# A nanobody against an Mth938-like protein

Let's begin with a glutamate, a negative charge on a beta strand with an isoleucine and a cysteine for neighbours. It belongs to our target, an Mth938-like domain-containing protein from Legionellaceae.

Here is the target: MEIQLESTEPHTIRSYSDQSVLVSDKTLYHSCIISRQSIQTTWPIHTIEELTVDHLAALLQDKPDVIILGHTGKPTLLPHIASELSKQKIGIECMPLGAACRTFNVLLSEHRAVVLGIILAG

And here is the starting nanobody: QVQLVESGGGLVQAGGSLRLSCAASGFTVSTTNNHWYRQAPGKEREWVAAIFRSLGLTHYADSVKGRFTISRDNAKNTVYLQMNSLKPEDTAVYYCNVDDFSDDGDDDQYWGQGTQVTVSS

Backbone model:
Amino acid sequence: MEIQLESTEPHTIRSYSDQSVLVSDKTLYHSCIISRQSIQTTWPIHTIEELTVDHLAALLQDKPDVIILGHTGKPTLLPHIASELSKQKIGIECMPLGAACRTFNVLLSEHRAVVLGIILAG
Amino acid sequence: QVQLVESGGGLVQAGGSLRLSCAASGFTVSTTNNHWYRQAPGKEREWVAAIFRSLGLTHYADSVKGRFTISRDNAKNTVYLQMNSLKPEDTAVYYCNVDDFSDDGDDDQYWGQGTQVTVSS
């Protein structure tokens, strides 16, 4: 799915599928973390239900104000994690992969401290 | 049939307030990400505000932060943009945008036809 956004940011998400994401002319087939500062291609998670403290630490590395989690599974809420991050003034939102990519691109283009975690089963 | 109908635009003096409404039919706003965009004559469409499905987080463009508030009334299936302390630079057509995502991964975006806001100096 191509994403139609005006953006000059190099880490803008260009397209996605159920098995991949295209960013910076690279197609990534595994779970990854994307921010303005970095693309982390080794994130060993395959379902949102697997999320651990170590997975969260990787998402927090670039000191986000908001974390967007995109996944291909059933709609999921993370109320305990969201409550804990809210104490640090960090928002976390889970959504389908396509909505997550589009939401990340908007916040990135507005220079927000946003981190996108992409969870792929593969 | 999915529809988004914006209303509440008009002519207002600088420093004034308006509330825009985006009434949705054919889907439920509580299950979508909702955005407001605007486009001034001769300029590119720019993002203004978002309210997200999960937890209802809100985000704003720097140019409107502190002056505009996005909100959602699930009972009326309507998204709002409260615009305070309006400036001539806020003059634009305002569009409601919805990311409607289904269980099957069919991600659809819908746009309203827009409502004109004109702020006179």

Everything I say about structures and binding was computed, not measured. Residues are numbered straight along each chain, without an antibody scheme. A script chose the mutations, and each mutant was built on the running best, initially this starting design, which could not be placed reliably on the target.

## The CDR3 and CDR2 loops

We began in the binder's CDR3 with aspartate 103 to lysine. Without a reliable pose, the aspartate had no known partner. The mutant was predicted to perform like the running best and remained unplaced, so this charge reversal was not kept.

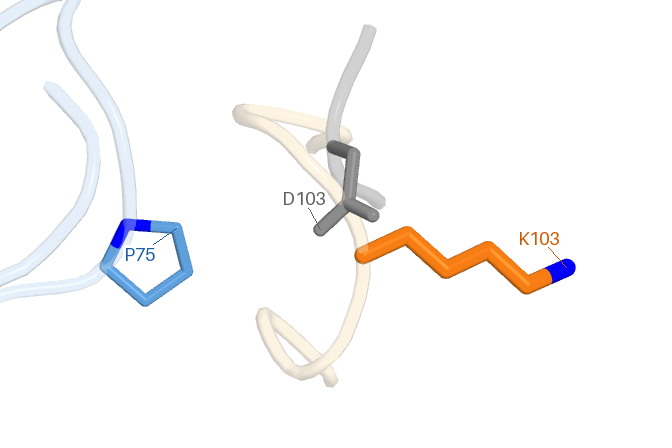
Aspartate 103 to lysine near the target's Pro75, with the old side chain gray, the new one orange and target residues blue. Here and below, any dashes link polar atoms that lie close in one sampled model; the text counts only contacts that most of the models share.

Next came aspartate 107 to phenylalanine, at another CDR3 position without assignable contacts. With this applied, predicted binding went down. Losing the charge or adding a bulky ring may have hurt, but no pose emerged to tell us which.

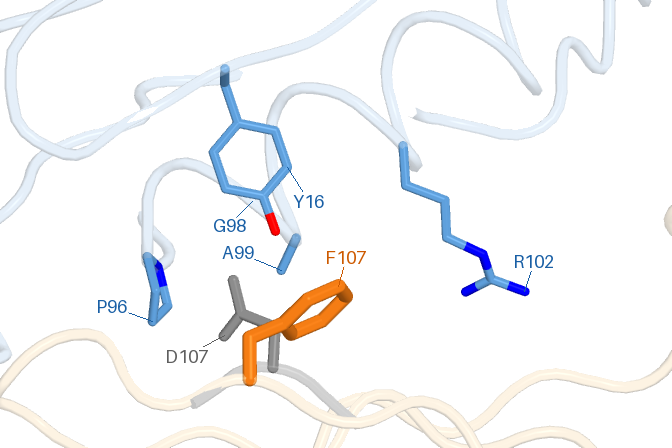
Aspartate 107 to phenylalanine, with the target's Tyr16, Pro96 and Arg102.

Then we had aspartate 99 to isoleucine, again with no known partner. Modelled binding deteriorated. The mutant was still unplaced, so I can only suggest that the carboxylate was useful.

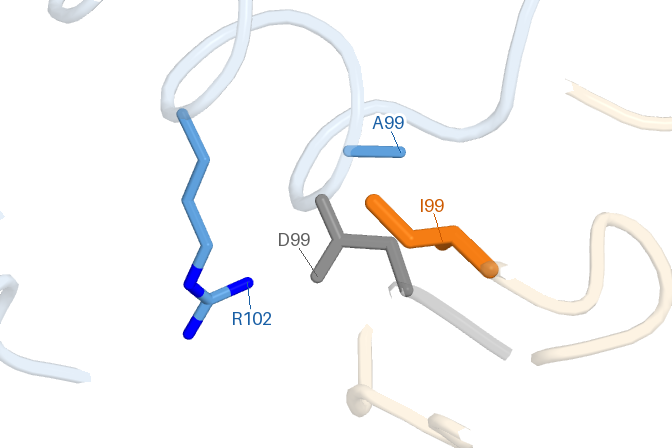
Aspartate 99 to isoleucine, with the target's Ala99 and Arg102.

Over in CDR2, phenylalanine 52 to aspartate came together with leucine 57 to tyrosine, neither old residue having dependable contacts. This mutant was predicted to be the weaker binder. With two mutations and no clear pose, we could not assign the blame.

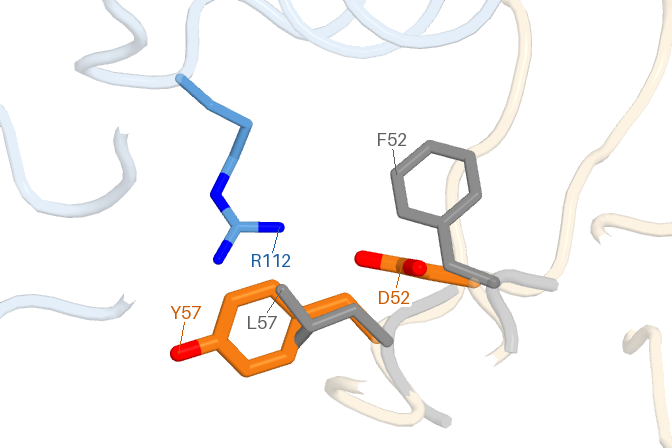
Leucine 57 to tyrosine and phenylalanine 52 to aspartate, with the target's Arg112 and the old binder laid onto the new pose.

Back in CDR3, we took phenylalanine 101 to tyrosine, its surroundings still unknown. What this did, basically, was leave predicted binding as it was. The added hydroxyl brought no settled pose, and phenylalanine stayed.

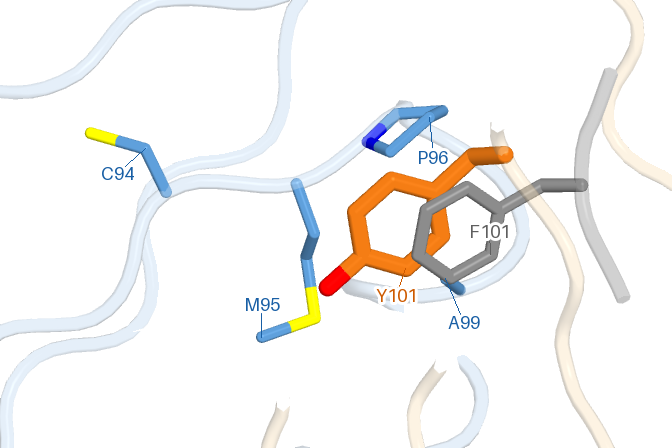
Phenylalanine 101 to tyrosine, with the target's Met95, Pro96 and Ala99.

We returned to an unplaced residue with aspartate 103 to valine. The computed interaction was essentially unaffected, and the pose stayed uncertain. Acidic, basic and hydrophobic side chains had fared alike here, suggesting that the position mattered little in this design.

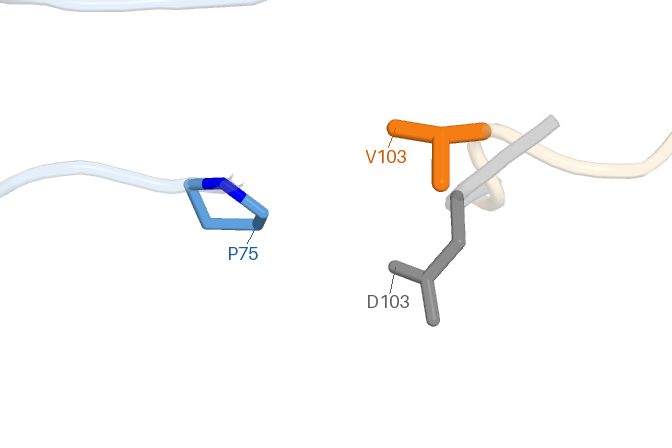
Aspartate 103 to valine, with the target's Pro75.

## CDR2, CDR1 and the strand around Glu93

Now consider arginine 53 to alanine in CDR2, where the arginine had no identifiable partner. The binder bearing it was predicted to outperform the running best, and replaced it. We now had a pose to read, although the alanine itself made no consistent contact. Perhaps the long, charged arginine had kept its neighbours from settling onto the target.

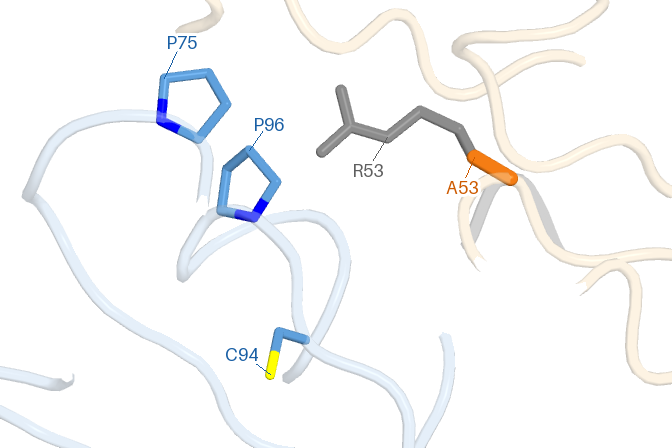
Arginine 53 to alanine, with the target's Pro75, Cys94 and Pro96.

Next door was phenylalanine 52 to histidine. The phenyl ring had rested against the target's Glu93 and Thr103. With histidine there, predicted binding went down sharply, and the reliable pose was lost. A polar ring was probably a poor substitute in a spot that called for nonpolar packing.

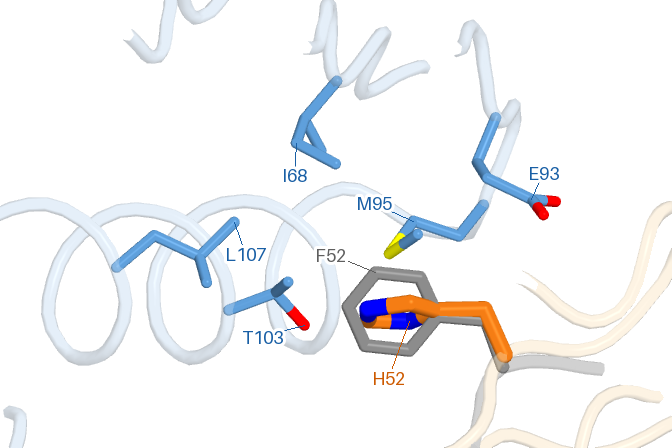
Phenylalanine 52 to histidine, with the target's Glu93, Met95, Thr103 and Leu107.

From the same ring and the same contacts, we tried phenylalanine 52 to leucine. Modelled binding improved, and this became the running best. Leucine lay against the target's Glu93 and Thr103 just as phenylalanine had. The contacts alone did not explain the gain, but a smaller, flexible hydrophobe may have fitted more comfortably.

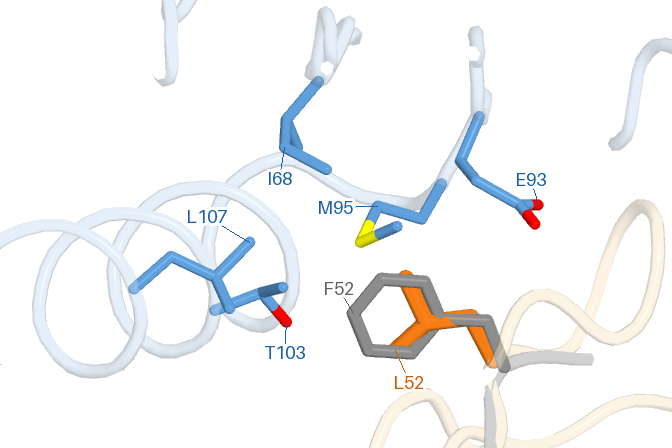
Phenylalanine 52 to leucine, with the target's Glu93, Met95, Thr103 and Leu107.

In CDR1, we took asparagine 33 to methionine. The asparagine had hydrogen-bonded to Thr103, on a target helix. This mutant was by far the weaker binder in the prediction, and could no longer be placed. Methionine is longer and lacks the amide, so it probably cost that bond and may have crowded the helix.

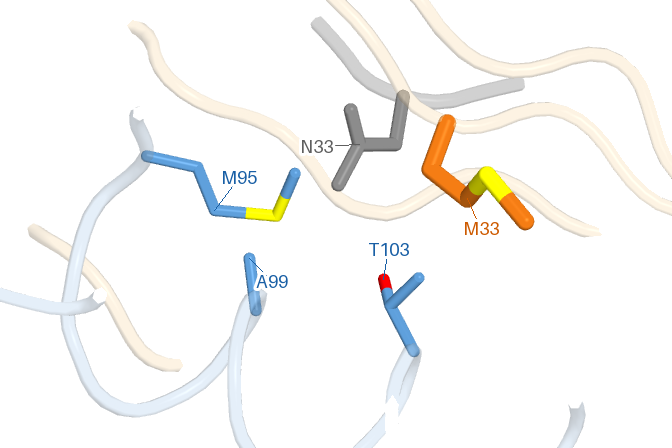
Asparagine 33 to methionine, with the target's Met95, Ala99 and Thr103.

Then came leucine 55 to lysine in CDR2, where the leucine had a backbone hydrogen bond to the target's Glu93. The effect was to reduce predicted binding. Yet the bond survived, lysine leaned against Glu93, and the binder's Asp107 gained a salt bridge to the target's Arg102. These contacts did not explain the loss, though notice that lysine formed no salt bridge with the glutamate.

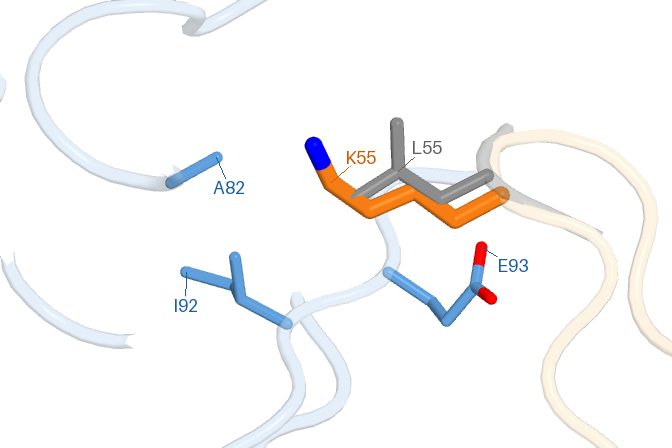
Leucine 55 to lysine, with the target's Ala82, Ile92 and Glu93.

## Around the target's Arg102 and Glu110

In CDR3, we tried aspartate 107 to glutamate. In the running best, that aspartate had no lasting contact. The computed interaction was about the same, so aspartate stayed. The longer side chain salt-bridged to the target's Arg102, touched Gly98, and hydrogen-bonded to Tyr16 and the backbone of Gly98 and Ala99. Perhaps the cost of desolvating and fixing it offset those gains.

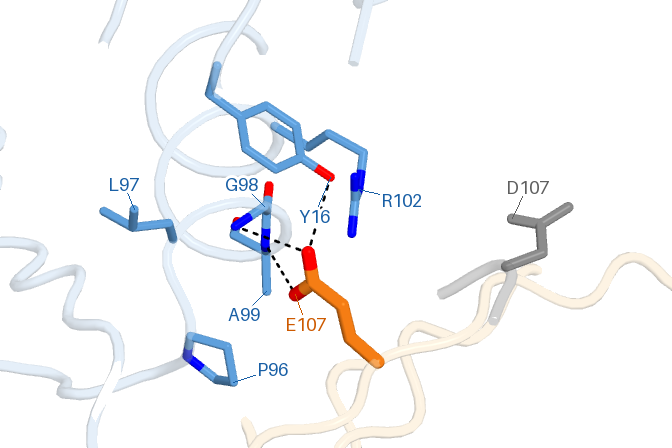
Aspartate 107 to glutamate, with the target's Tyr16, Gly98, Ala99 and Arg102 and the old binder laid onto the new pose.

The next mutant combined leucine 57 to serine with aspartate 108 to glutamate. The leucine had lain against the target's Gly91 and Glu93, with a backbone hydrogen bond to the latter. The aspartate had hydrogen-bonded to the target's Tyr16 and nestled against Arg102 in a salt bridge. The pair was predicted to outperform the running best, and both were carried forward.

The binder shifted: its Ser57 hydrogen-bonded to the target's Glu93, while its Glu108 held no regular contact. Its His59 now packed against the target's Glu110 and hydrogen-bonded to Glu110 and Arg112. In exchange, the binder's Trp47 left the target's Glu110, and its Tyr60 and Asp62 let go of Arg112. The new seating may explain the gain, but neither mutation could be credited alone.

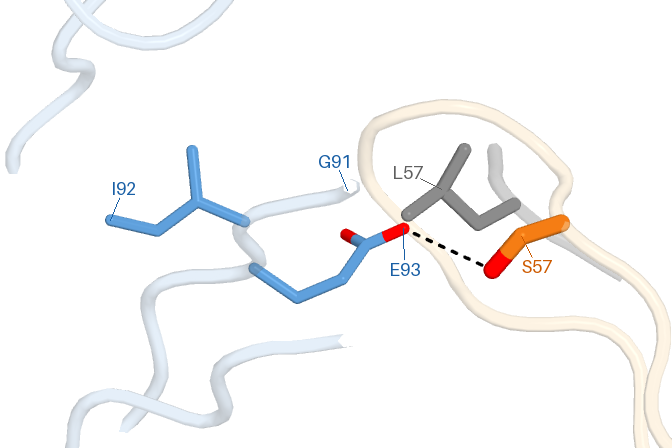
Leucine 57 to serine, with the target's Gly91, Ile92 and Glu93.

On this background we revisited aspartate 107 to glutamate, the aspartate now forming a salt bridge with the target's Arg102. This time predicted binding went down. Glutamate kept the bridge and added a hydrogen bond to the target's Tyr16, but the binder's His59 lost its contacts and the earlier framework contacts returned. The extra length plausibly favored the old seating, which would have cost nothing before the shift.

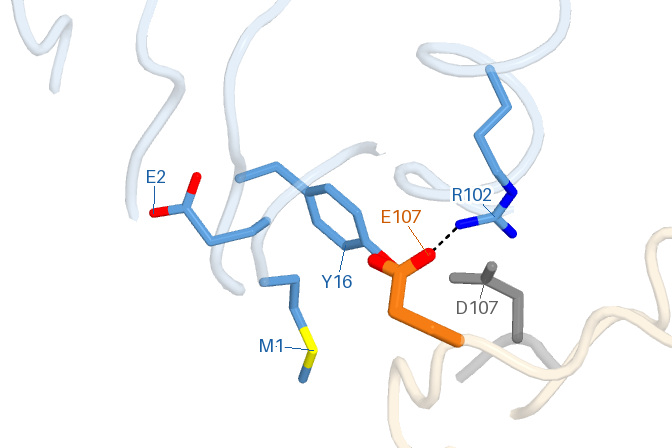
Aspartate 107 to glutamate, with the target's Tyr16 and Arg102 and the old binder laid onto the new pose.

## The CDR2 tip

Here we took serine 54 to leucine. The serine had held the target's Glu93 through backbone and side-chain hydrogen bonds. Modelled binding deteriorated. Leucine touched the target's Leu77 instead, and the binder's Leu55 lost its backbone bond to Glu93, although Ser57 gained one. The binder's His59 also released the target's Glu110, and its Glu44 approached the target's like-charged Glu6. A greasy contact apparently could not replace the serine's bonds.

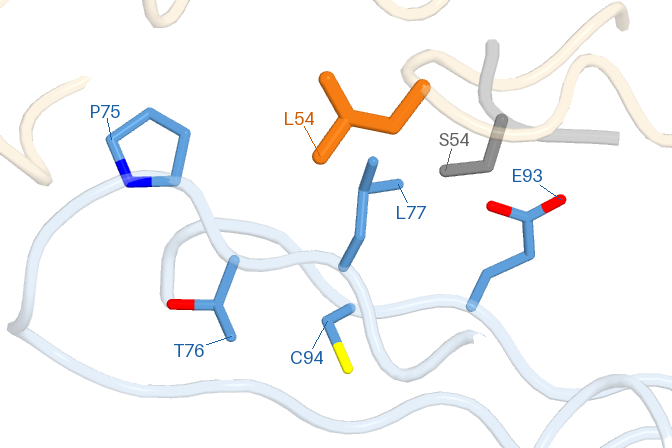
Serine 54 to leucine, with the target's Leu77, Glu93 and Cys94.

Then serine 54 to threonine arrived with serine 57 to glycine. Both serines had hydrogen-bonded to the target's Glu93. This mutant was predicted to be much the weaker binder. Threonine kept only the backbone bond, glycine scarcely reached Glu93, and the binder's His59 stopped packing against the target's Glu110. Losing the side-chain bonds together was the likely cause, though we could not separate the mutations.

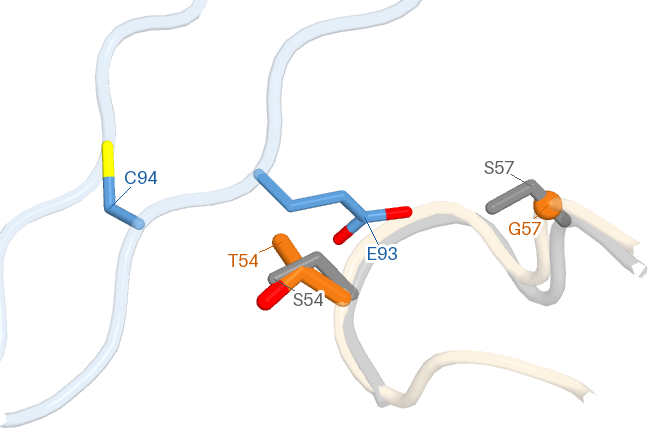
Serine 54 to threonine and serine 57 to glycine, with the target's Glu93 and Cys94.

## The flanks of CDR3

Next was glutamine 109 to arginine, where the glutamine had rested on the target's Arg102. What this did was reduce predicted binding. The new arginine still touched Arg102, putting positive charges side by side. The pose moved, trading the binder's His59 contacts for the older framework ones, plausibly because of that repulsion.

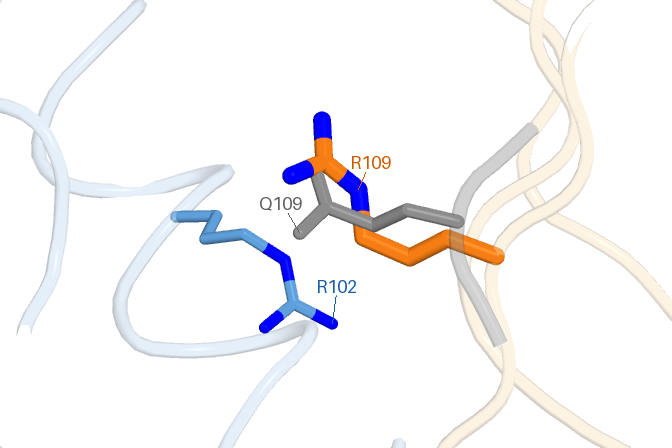
Glutamine 109 to arginine, with the target's Arg102.

We also took aspartate 100 to arginine, at a position with no persistent target contact. The computed interaction benefited, and the mutation was kept. Arginine found no steady partner either, and the only new feature was the binder's Asp106 nearing the target's like-charged Asp18. The contacts did not explain this gain; perhaps a positive charge helped organize a very acidic loop.

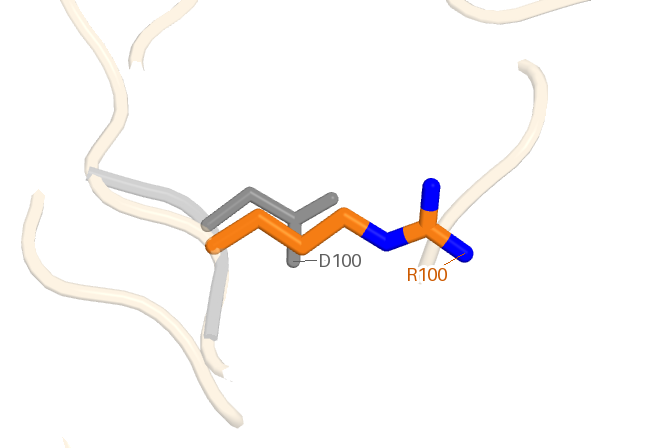
Aspartate 100 to arginine, with no target residue close enough to be drawn.

## The whole interface

That mutant was the best overall, predicted to bind far better than the start and with a confidently modelled interface. It carried phenylalanine 52 to leucine, arginine 53 to alanine, leucine 57 to serine, aspartate 100 to arginine and aspartate 108 to glutamate.

Here is its sequence: QVQLVESGGGLVQAGGSLRLSCAASGFTVSTTNNHWYRQAPGKEREWVAAILASLGSTHYADSVKGRFTISRDNAKNTVYLQMNSLKPEDTAVYYCNVDRFSDDGDDEQYWGQGTQVTVSS

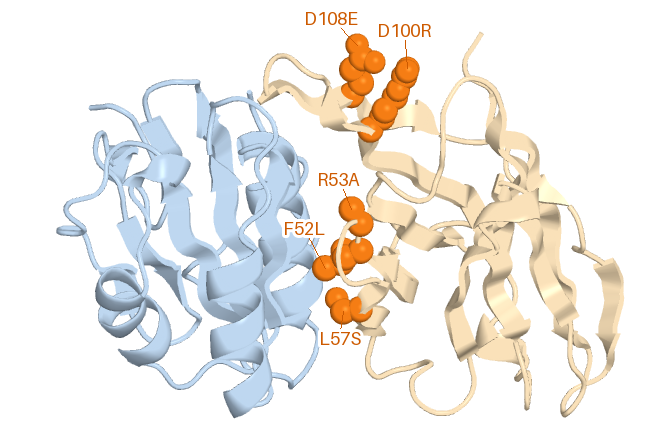
The final complex, with the target pale blue, the binder pale orange and the side chains that differ from the start as orange spheres.

So what did this target want? At its Glu93, the predictions favored small hydrogen-bonding residues, the binder's Ser54 and Ser57, backed by backbone bonds from positions 54 and 55. Beside them, they favored leucine at 52 and alanine at 53. The target's Met95 and Thr103 were met by the binder's Asn33, whose amide appeared important, while its Phe101 covered the target's Met95, Pro96 and Ala99.

Around the target's Arg102, the models favored acidic or neutral partners: the binder's Asp99 and Asp107 for salt bridges, and Gln109 for packing. They also favored the seating in which the binder's His59 engaged the target's Glu110 and Arg112. There, the binder's Lys65 salt-bridged to Glu110 and its Trp47 covered the target's Val106 and Leu107, though none of these three binder positions was mutated. Away from direct contact, arginine was preferred to aspartate at binder position 100.

In the binder, the predictions argued against histidine at 52, arginine at 53, methionine at 33, leucine at 54, lysine at 55, hydrophobes at 99 or 107, and a positive charge at 109. They also warned against trusting extra contacts, such as those of glutamate at 107, when these came at the expense of the seating elsewhere.